# Design review of a minibinder against a Streptomyces DUF952 domain-containing protein

The target was a DUF952 domain-containing protein from Streptomyces.

Target sequence: MLFHVVPLDDWLHAPDRPYAPRALAEEGFIPCTADEELALAVADAHFRDAVGPVMALMIDERRLDARVCWEPAPRIHGRVNRSAVAGMLEVRRDADGRAVEFALWS

Starting binder sequence: MRLEEELSDEELDEIGEEVYREHPDYFSKYSPKSLVLQYEFYLKFFERHGGNLPEKWIEFMIAFRYLYRKYRKERRRR

Computed backbone of the complex, before any changes:
Amino acid sequence: MLFHVVPLDDWLHAPDRPYAPRALAEEGFIPCTADEELALAVADAHFRDAVGPVMALMIDERRLDARVCWEPAPRIHGRVNRSAVAGMLEVRRDADGRAVEFALWS
Amino acid sequence: MRLEEELSDEELDEIGEEVYREHPDYFSKYSPKSLVLQYEFYLKFFERHGGNLPEKWIEFMIAFRYLYRKYRKERRRR
Repeated sequence: MLFHVVPLDDWLHAPDRPYAPRALAEEGFIPCTADEELALAVADAHFRDAVGPVMALMIDERRLDARVCWEPAPRIHGRVNRSAVAGMLEVRRDADGRAVEFALWS
Repeated sequence: MRLEEELSDEELDEIGEEVYREHPDYFSKYSPKSLVLQYEFYLKFFERHGGNLPEKWIEFMIAFRYLYRKYRKERRRR
């Protein structure tokens, strides 16, 4: 299971197309973690000032069309077919924007 | 008193329009389909949290509601 933290509005930007965040265009890959606890740390470190909801995508590598490379963290080298998303977690944040836990969304 | 539970469609649309006008760059990027999905997600957040959401999320939910209703009205004119 791969985890990818994303603001809700970025996930919903082009819902009829495979998911393609800015990182893919800018870096050539989508950064992920293999560990839920590391994903929560990413949310805390990089999404503290997000105004709207922040989610973590649970991506099943077996359903993913794009190649995954490990360096040593997983990186998706292409767009994410939406059928590869096995579920979503809500990033629960406190009043200061700190990511304190995940809650299962779906 | 919980006025949001007793507000009319017109009252909610006025609030939503005001929020939209305050953040035009943020809301202008959404397609009609994205507006519908955004509103549906915010409704689910509202239910799951028992209405205990950050004020900004409630404002955005009401703004997305306004935009969704406006989009529906424009489609009906065609």

All structures and binding outcomes here were computed by a prediction model, not measured in a laboratory.

Variant 1. P54R replaced a binder loop proline that had no consistent contact with the target. Predicted affinity declined, and the starting design remained the baseline. Arg54 hydrogen-bonded to the backbone of target Ala50 but lay near target Arg93, where repulsion between positive charges may have offset the new bond.

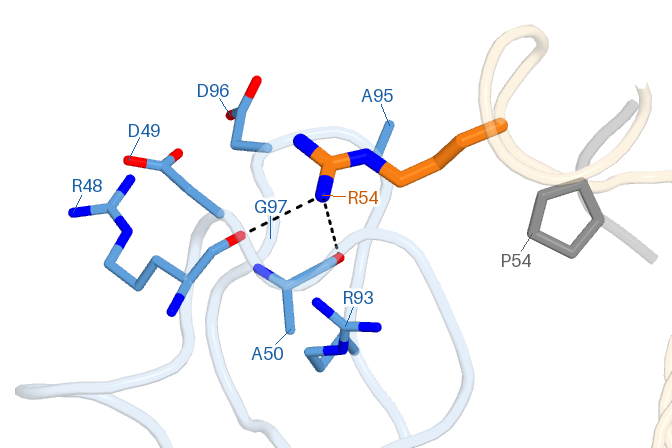
P54R, with the old side chain gray, the new one orange, and nearby target residues, including Ala50, Arg93 and Ala95, blue. Only one of the repeated predictions is pictured each time, with dashes for its possible hydrogen bonds; the description keeps to bonds found in a majority of the models.

Variant 2. F60Y added a hydroxyl to a ring in binder helix 5 that rested against target Val51. The swap was predicted to improve binding and entered the baseline. Tyr60 met the same valine, so the contacts did not explain the gain.

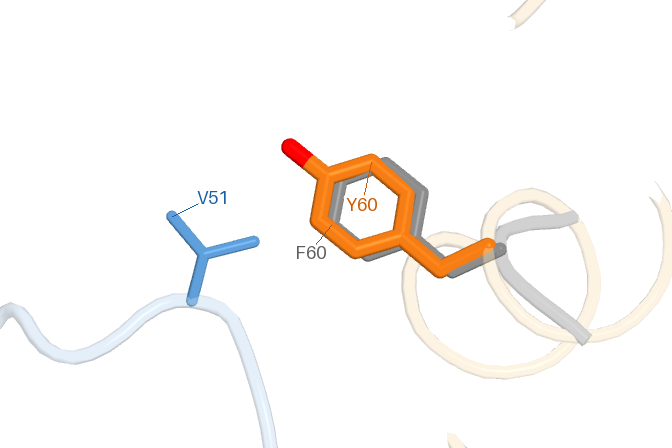
F60Y beside target Val51.

Variant 3. K29Y and Y30R changed a binder loop, and L37F changed helix 4. Both loop residues had touched target His13, Tyr30 had also hydrogen-bonded to target Asp9, and Leu37 had lain against target Leu12 and Pro15. The variant was modelled to bind about as tightly as the baseline and was set aside. Arg30 formed a salt bridge with Asp9 and a hydrogen bond to His13, Phe37 kept the leucine's partners, and Tyr29 only grazed His13. Binder Tyr26 lost its hydrogen bond to Asp9 while binder Gln38 gained one, so gains and losses may have cancelled.

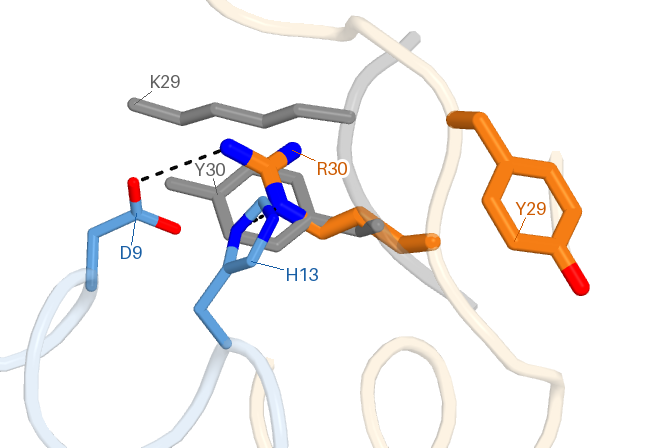
Y30R and K29Y with target Asp9 and His13.

Variant 4. Y30H, K44I and W57I came together. Binder Tyr30 had contacted target Asp9 and His13, and Lys44 in helix 4 had touched target Trp105 and hydrogen-bonded to its backbone. Trp57 in helix 5 had hydrogen-bonded to the backbone of target Val51 and covered Gly52 and Pro53. The computed verdict was greatly reduced binding, and the baseline stood. His30 kept only a hydrogen bond to Asp9, while Ile44 touched Trp105 and Ile57 only Gly52. Isoleucine side chains cannot form hydrogen bonds, and losing those links to the target backbone plausibly contributed, though no swap was isolated.

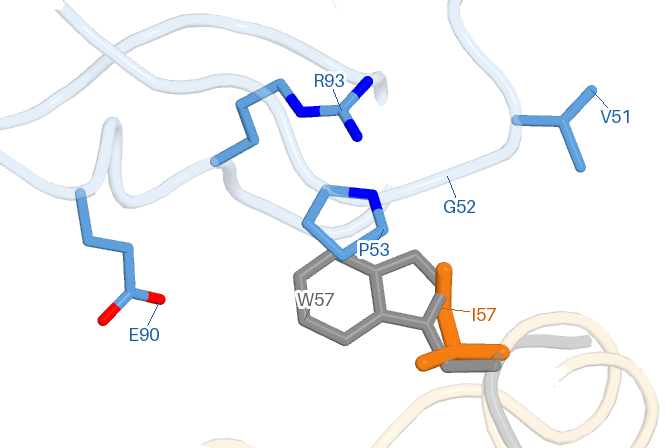
W57I with target Val51, Gly52, Pro53, Glu90 and Arg93.

Variant 5. S34A and Q38I in helix 4 accompanied W57D. Binder Ser34 had hydrogen-bonded to the backbone of target Leu12 and touched Pro15, Gln38 had met target Asp9 and Leu12, and Trp57 had held the target loop from Val51 to Pro53. According to the model, the swaps increased binding, and all were carried forward. Ala34 sat against target His13 and Pro15, Ile38 met Leu12, and Asp57 hydrogen-bonded to the Gly52 backbone. Binder Tyr42 also gained a hydrogen bond to Asp9. Nonpolar side chains probably suited the Leu12 and Pro15 surface while aspartate preserved a polar link to the loop, but the credit could not be divided.

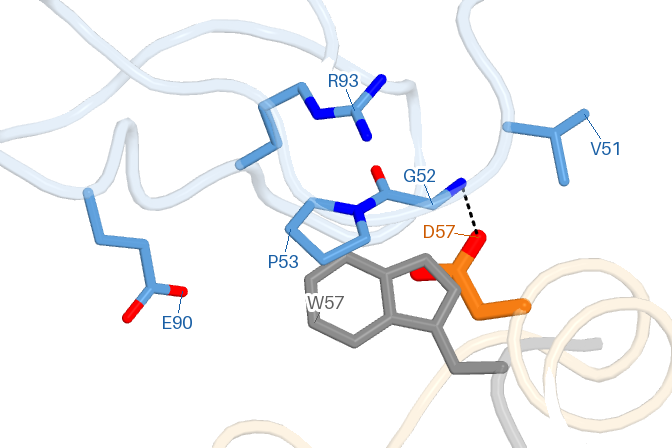
W57D with target Val51, Gly52, Pro53, Glu90 and Arg93.

Variant 6. A34S, F41H and R48K all fell in binder helix 4. Ala34 had touched target His13 and Pro15, and Phe41 had sat among target Leu8, Pro53, Met55, Met88 and Trp105. Binder Arg48 had met Trp105 and the backbone of target Leu104. Predicted binding was little different from the baseline, which was retained. Ser34 hydrogen-bonded to the target backbone at Leu12 and His13, His41 touched Leu8, Leu12 and Trp105, and Lys48 reproduced the arginine's contacts. The new bonds may have compensated for the smaller ring.

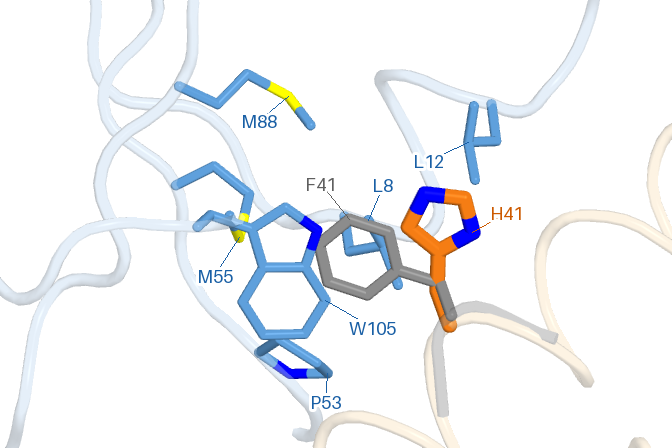
F41H among target Leu8, Leu12, Pro53, Met55, Met88 and Trp105.

Variant 7. F41Y, K44L and K56R altered the binder's Phe41 in that hydrophobic patch, its Lys44 against target Trp105, and its Lys56, in helix 5, against target Val51. Computed affinity fell below the baseline, and the swaps were dropped. Leu44 and Arg56 kept their predecessors' partners, while Tyr41 exchanged target Pro53 and Met55 for Leu12. His41 had shifted similarly without a net cost, so the contacts offered no clear cause.

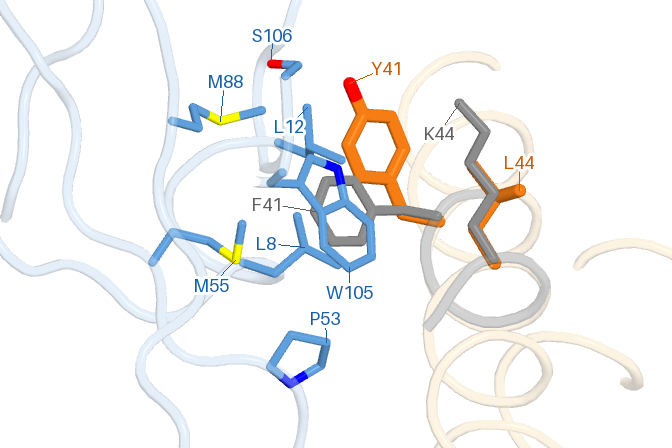
F41Y and K44L with target residues including Leu8, Leu12, Met88 and Trp105.

Variant 8. F45I and H49N in helix 4 were combined with D57Q. Binder Phe45 had touched target Pro53, Glu90 and Trp105, His49 had hydrogen-bonded to Glu90 and leaned on target Arg92, and Asp57 had bonded to the backbone of target Gly52. The combination was predicted to impair binding and was not kept. Ile45 retained the same partners and Asn49 only the Glu90 bond, while Gln57 touched Gly52 and Pro53 without a hydrogen bond. Either that missing bond or the removal of the rings could have been responsible.

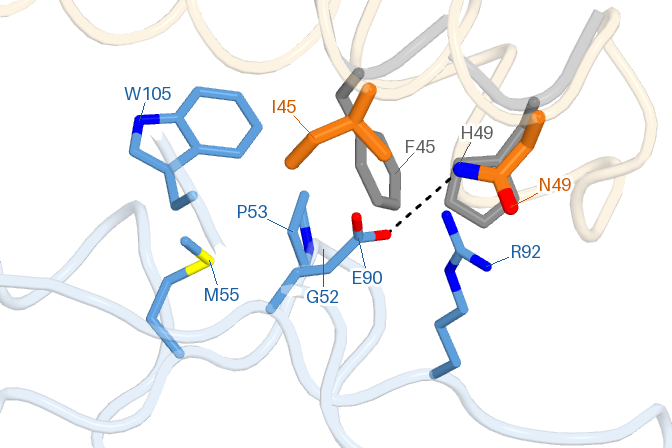
F45I and H49N with target residues including Pro53, Glu90, Arg92 and Trp105.

Variant 9. K33A, A34I and Y60I spanned binder helices 4 and 5. Lys33 had formed a salt bridge with target Asp16 and touched Pro15, Ala34 had met target His13 and Pro15, and Tyr60 had covered target Val51. The variant was predicted to bind far less tightly than the baseline and was discarded. The model could not place it reliably, so no new contacts could be read. A lost salt bridge, crowding at position 34 and a missing aromatic ring were all possible causes.

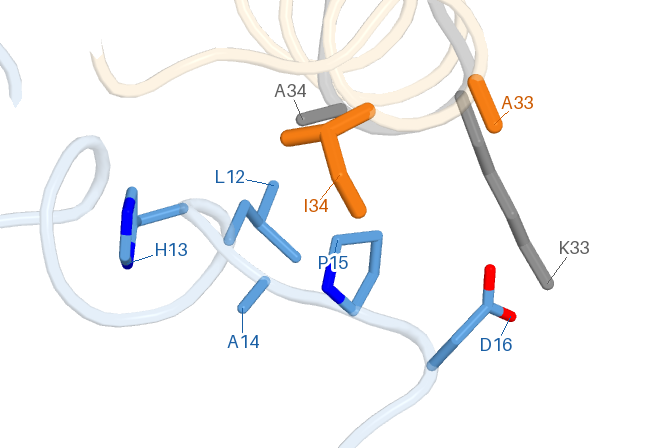
A34I and K33A, laid onto the baseline's pose, beside target Leu12 through Asp16.

Variant 10. H49N alone replaced the binder histidine that lay against target Glu90 and Arg92 and hydrogen-bonded to the glutamate. The model's verdict was reduced binding, leaving the baseline in place. Asn49 hardly reached either residue, although binder Arg48 gained a salt bridge with Glu90. The shorter amide probably fitted this site less well than the histidine ring, which may also have contributed in variant 8.

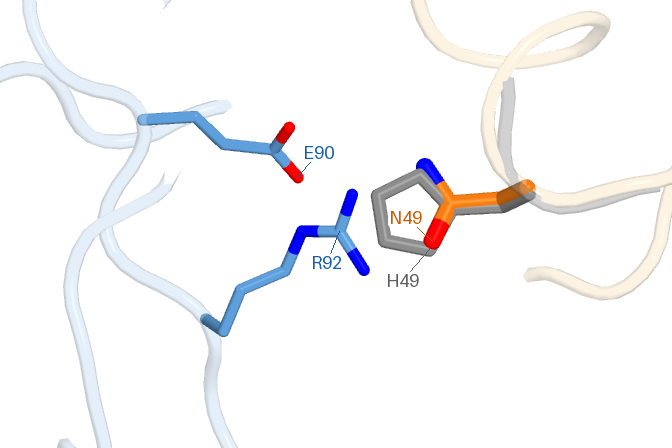
H49N with target Glu90 and Arg92.

Variant 11. F45W enlarged the binder ring that touched target Pro53, Glu90 and Trp105. According to the model, binding was essentially unaffected, and the baseline stayed. Trp45 hydrogen-bonded to Glu90 and covered target Gly52, Pro53 and Trp105. Binder His49 and Asp57 lost close packing with Glu90 and Gly52 respectively, so the indole may have gained only what its neighbours gave up.

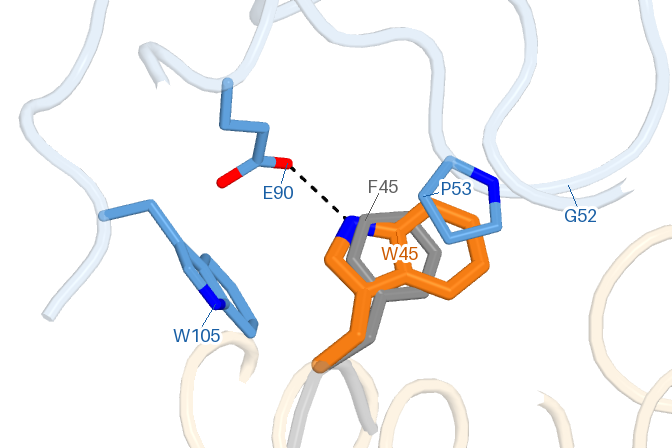
F45W with target Gly52, Pro53, Glu90 and Trp105.

Variant 12. P54R was applied to the current baseline, where the binder's loop proline still lacked a regular target partner. The variant was about equal in predicted binding and was not adopted. Arg54 again bonded to the backbone of target Ala50 near Arg93, and now also touched target Ala95. That contact may have helped erase the penalty seen in variant 1, though the surrounding binder had changed too.

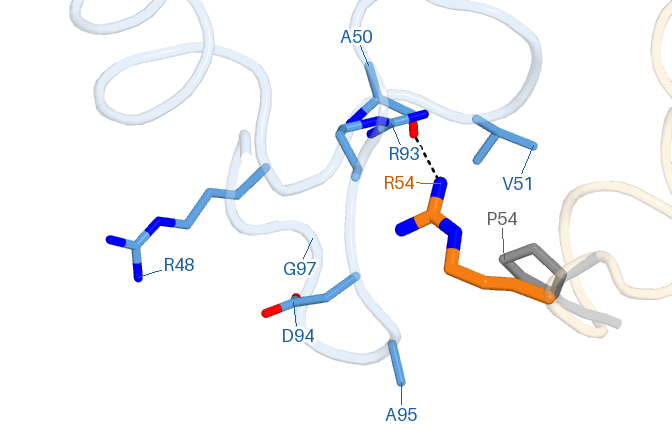
P54R with target residues including Ala50, Arg93 and Ala95.

Variant 13. F64W changed a residue of binder helix 5 that rested on target Asp9. Predicted affinity showed no real departure from the baseline, which was kept. Trp64 also rested on Asp9 and found no further partner, suggesting that the larger ring had little to add.

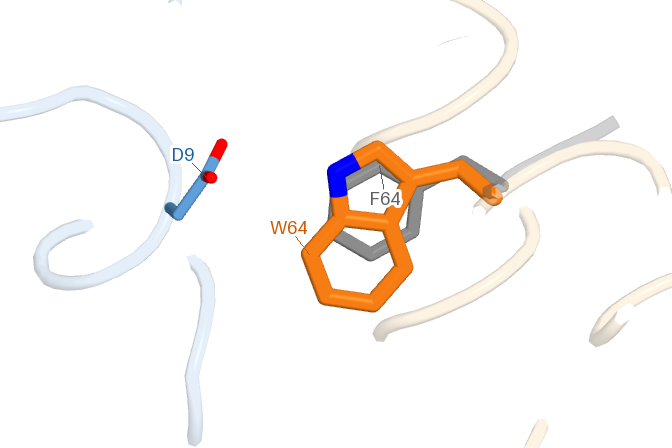
F64W beside target Asp9.

Variant 14. E59L replaced a glutamate in binder helix 5 that made no lasting target contact. It made little difference to modelled binding and was left out. Leu59 did not engage the target either, which probably explained the result.

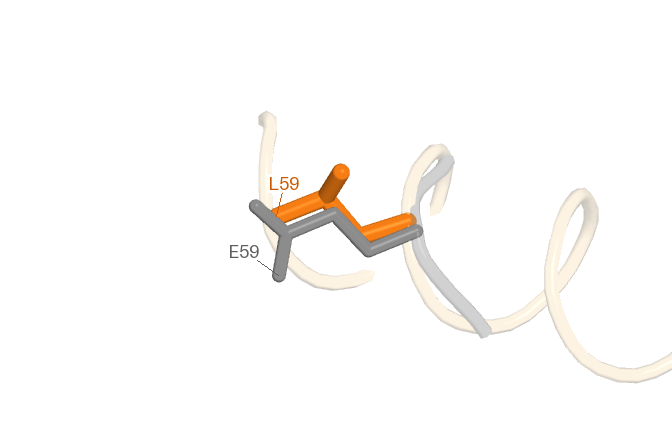
E59L, with no target residue near enough to draw.

Variant 15. K33E, H49N and G50K changed the binder lysine paired with target Asp16, the histidine against target Glu90 and Arg92, and a loop glycine with no regular partner. The variant was expected to bind less tightly than the baseline and was dropped. Glu33 lost the salt bridge and only brushed target Pro15, Asn49 kept just the Glu90 hydrogen bond, and Lys50 found no partner. A negative charge near Asp16 was plausibly unfavorable, but H49N had already lowered predicted binding alone, so the cost of K33E remained uncertain.

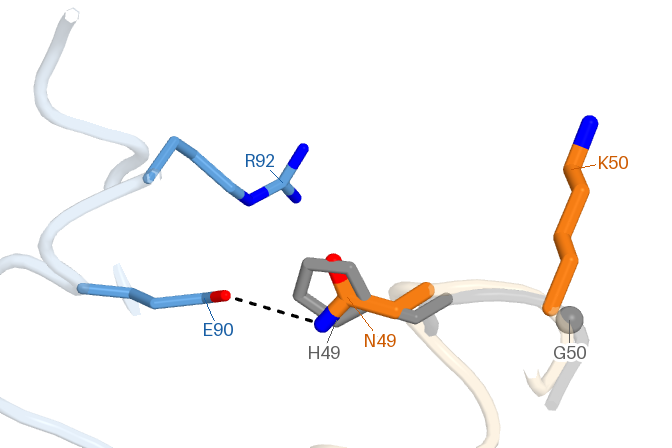
H49N and G50K with target Glu90 and Arg92.

Variant 16. V36K in helix 4 joined F45W and P54R. Binder Val36 and Pro54 had made no persistent target contact, while Phe45 had touched target Pro53, Glu90 and Trp105. The variant was predicted to be a stronger binder and became the baseline. Trp45 and Arg54 repeated their contacts from variants 11 and 12, Lys36 stayed off the interface, and binder Arg48 no longer sat close to target Arg92. Eased repulsion may have helped. Since F45W and P54R had each been neutral on the same baseline, the gain could have come from V36K or from the combination.

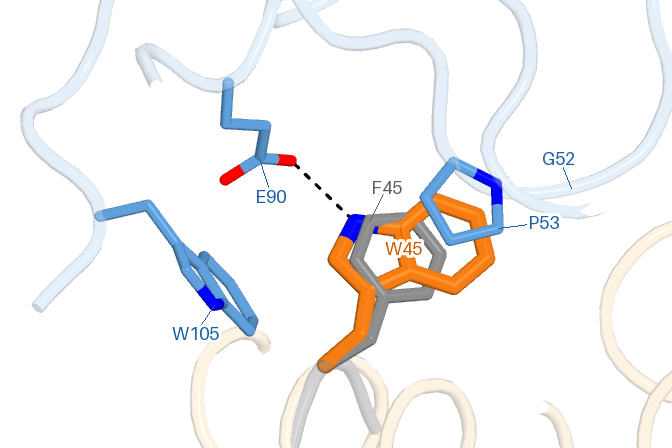
F45W with target Gly52, Pro53, Glu90 and Trp105.

Variant 17. I38T replaced the binder isoleucine that lay against target Leu12. The predicted verdict was reduced binding, so isoleucine stayed. Thr38 only skimmed target Leu8 and Leu12, and was probably too short to cover this nonpolar surface.

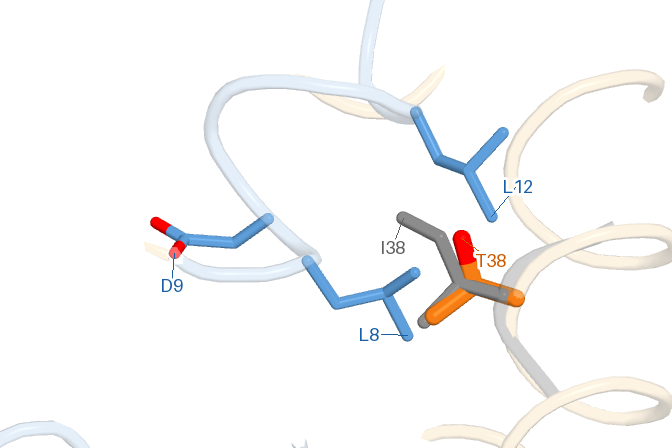
I38T with target Leu8, Asp9 and Leu12.

Variant 18. I58K changed a residue in binder helix 5 with no sustained target contact. According to the model, binding remained about the same, and the swap was not retained. Lys58 likewise found no partner, so its charge probably had little influence on the interface.

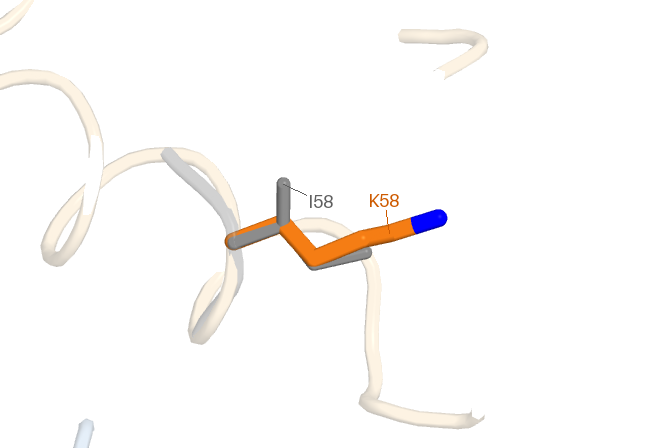
I58K, with no target residue near enough to draw.

The best design was variant 16, which carried S34A, V36K, Q38I, F45W, P54R, W57D and F60Y. Its predicted binding was far better than that of the start, and its interface was modelled with confidence.

Final binder sequence: MRLEEELSDEELDEIGEEVYREHPDYFSKYSPKALKLIYEFYLKWFERHGGNLREKDIEYMIAFRYLYRKYRKERRRR

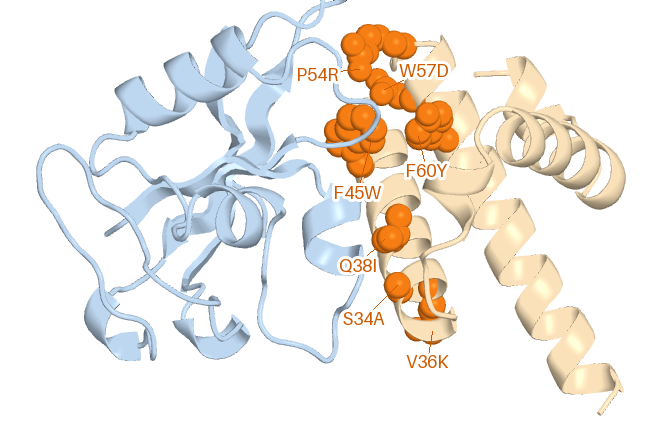
The final complex, with the target pale blue, the binder pale orange, and side chains that differ from the start as orange spheres.

The predictions favored a largely nonpolar face on binder helix 4. It placed a small residue at 34 beside target His13 and Pro15, Ile38 on target Leu12, and aromatic rings at 41 and 45 against target Pro53 and Trp105. Polar contacts surrounded this face: binder Tyr26 and Tyr42 bonded to target Asp9, binder Lys33 paired with target Asp16, and binder Trp45 and His49 bonded to target Glu90. Along the target's Val51 and Gly52 loop, the model preferred tyrosine at binder position 60 and, apparently, a side chain at 57 that hydrogen-bonded to the backbone. The value of binder Arg54 depended on the surrounding sequence.

The clearest swaps to avoid were H49N and I38T, each of which weakened predicted binding alone. The largest predicted losses came from combinations, Y30H with K44I and W57I, and K33A with A34I and Y60I, so their members were suspect without being individually at fault. The single swaps at binder positions 58, 59 and 64 offered no predicted benefit.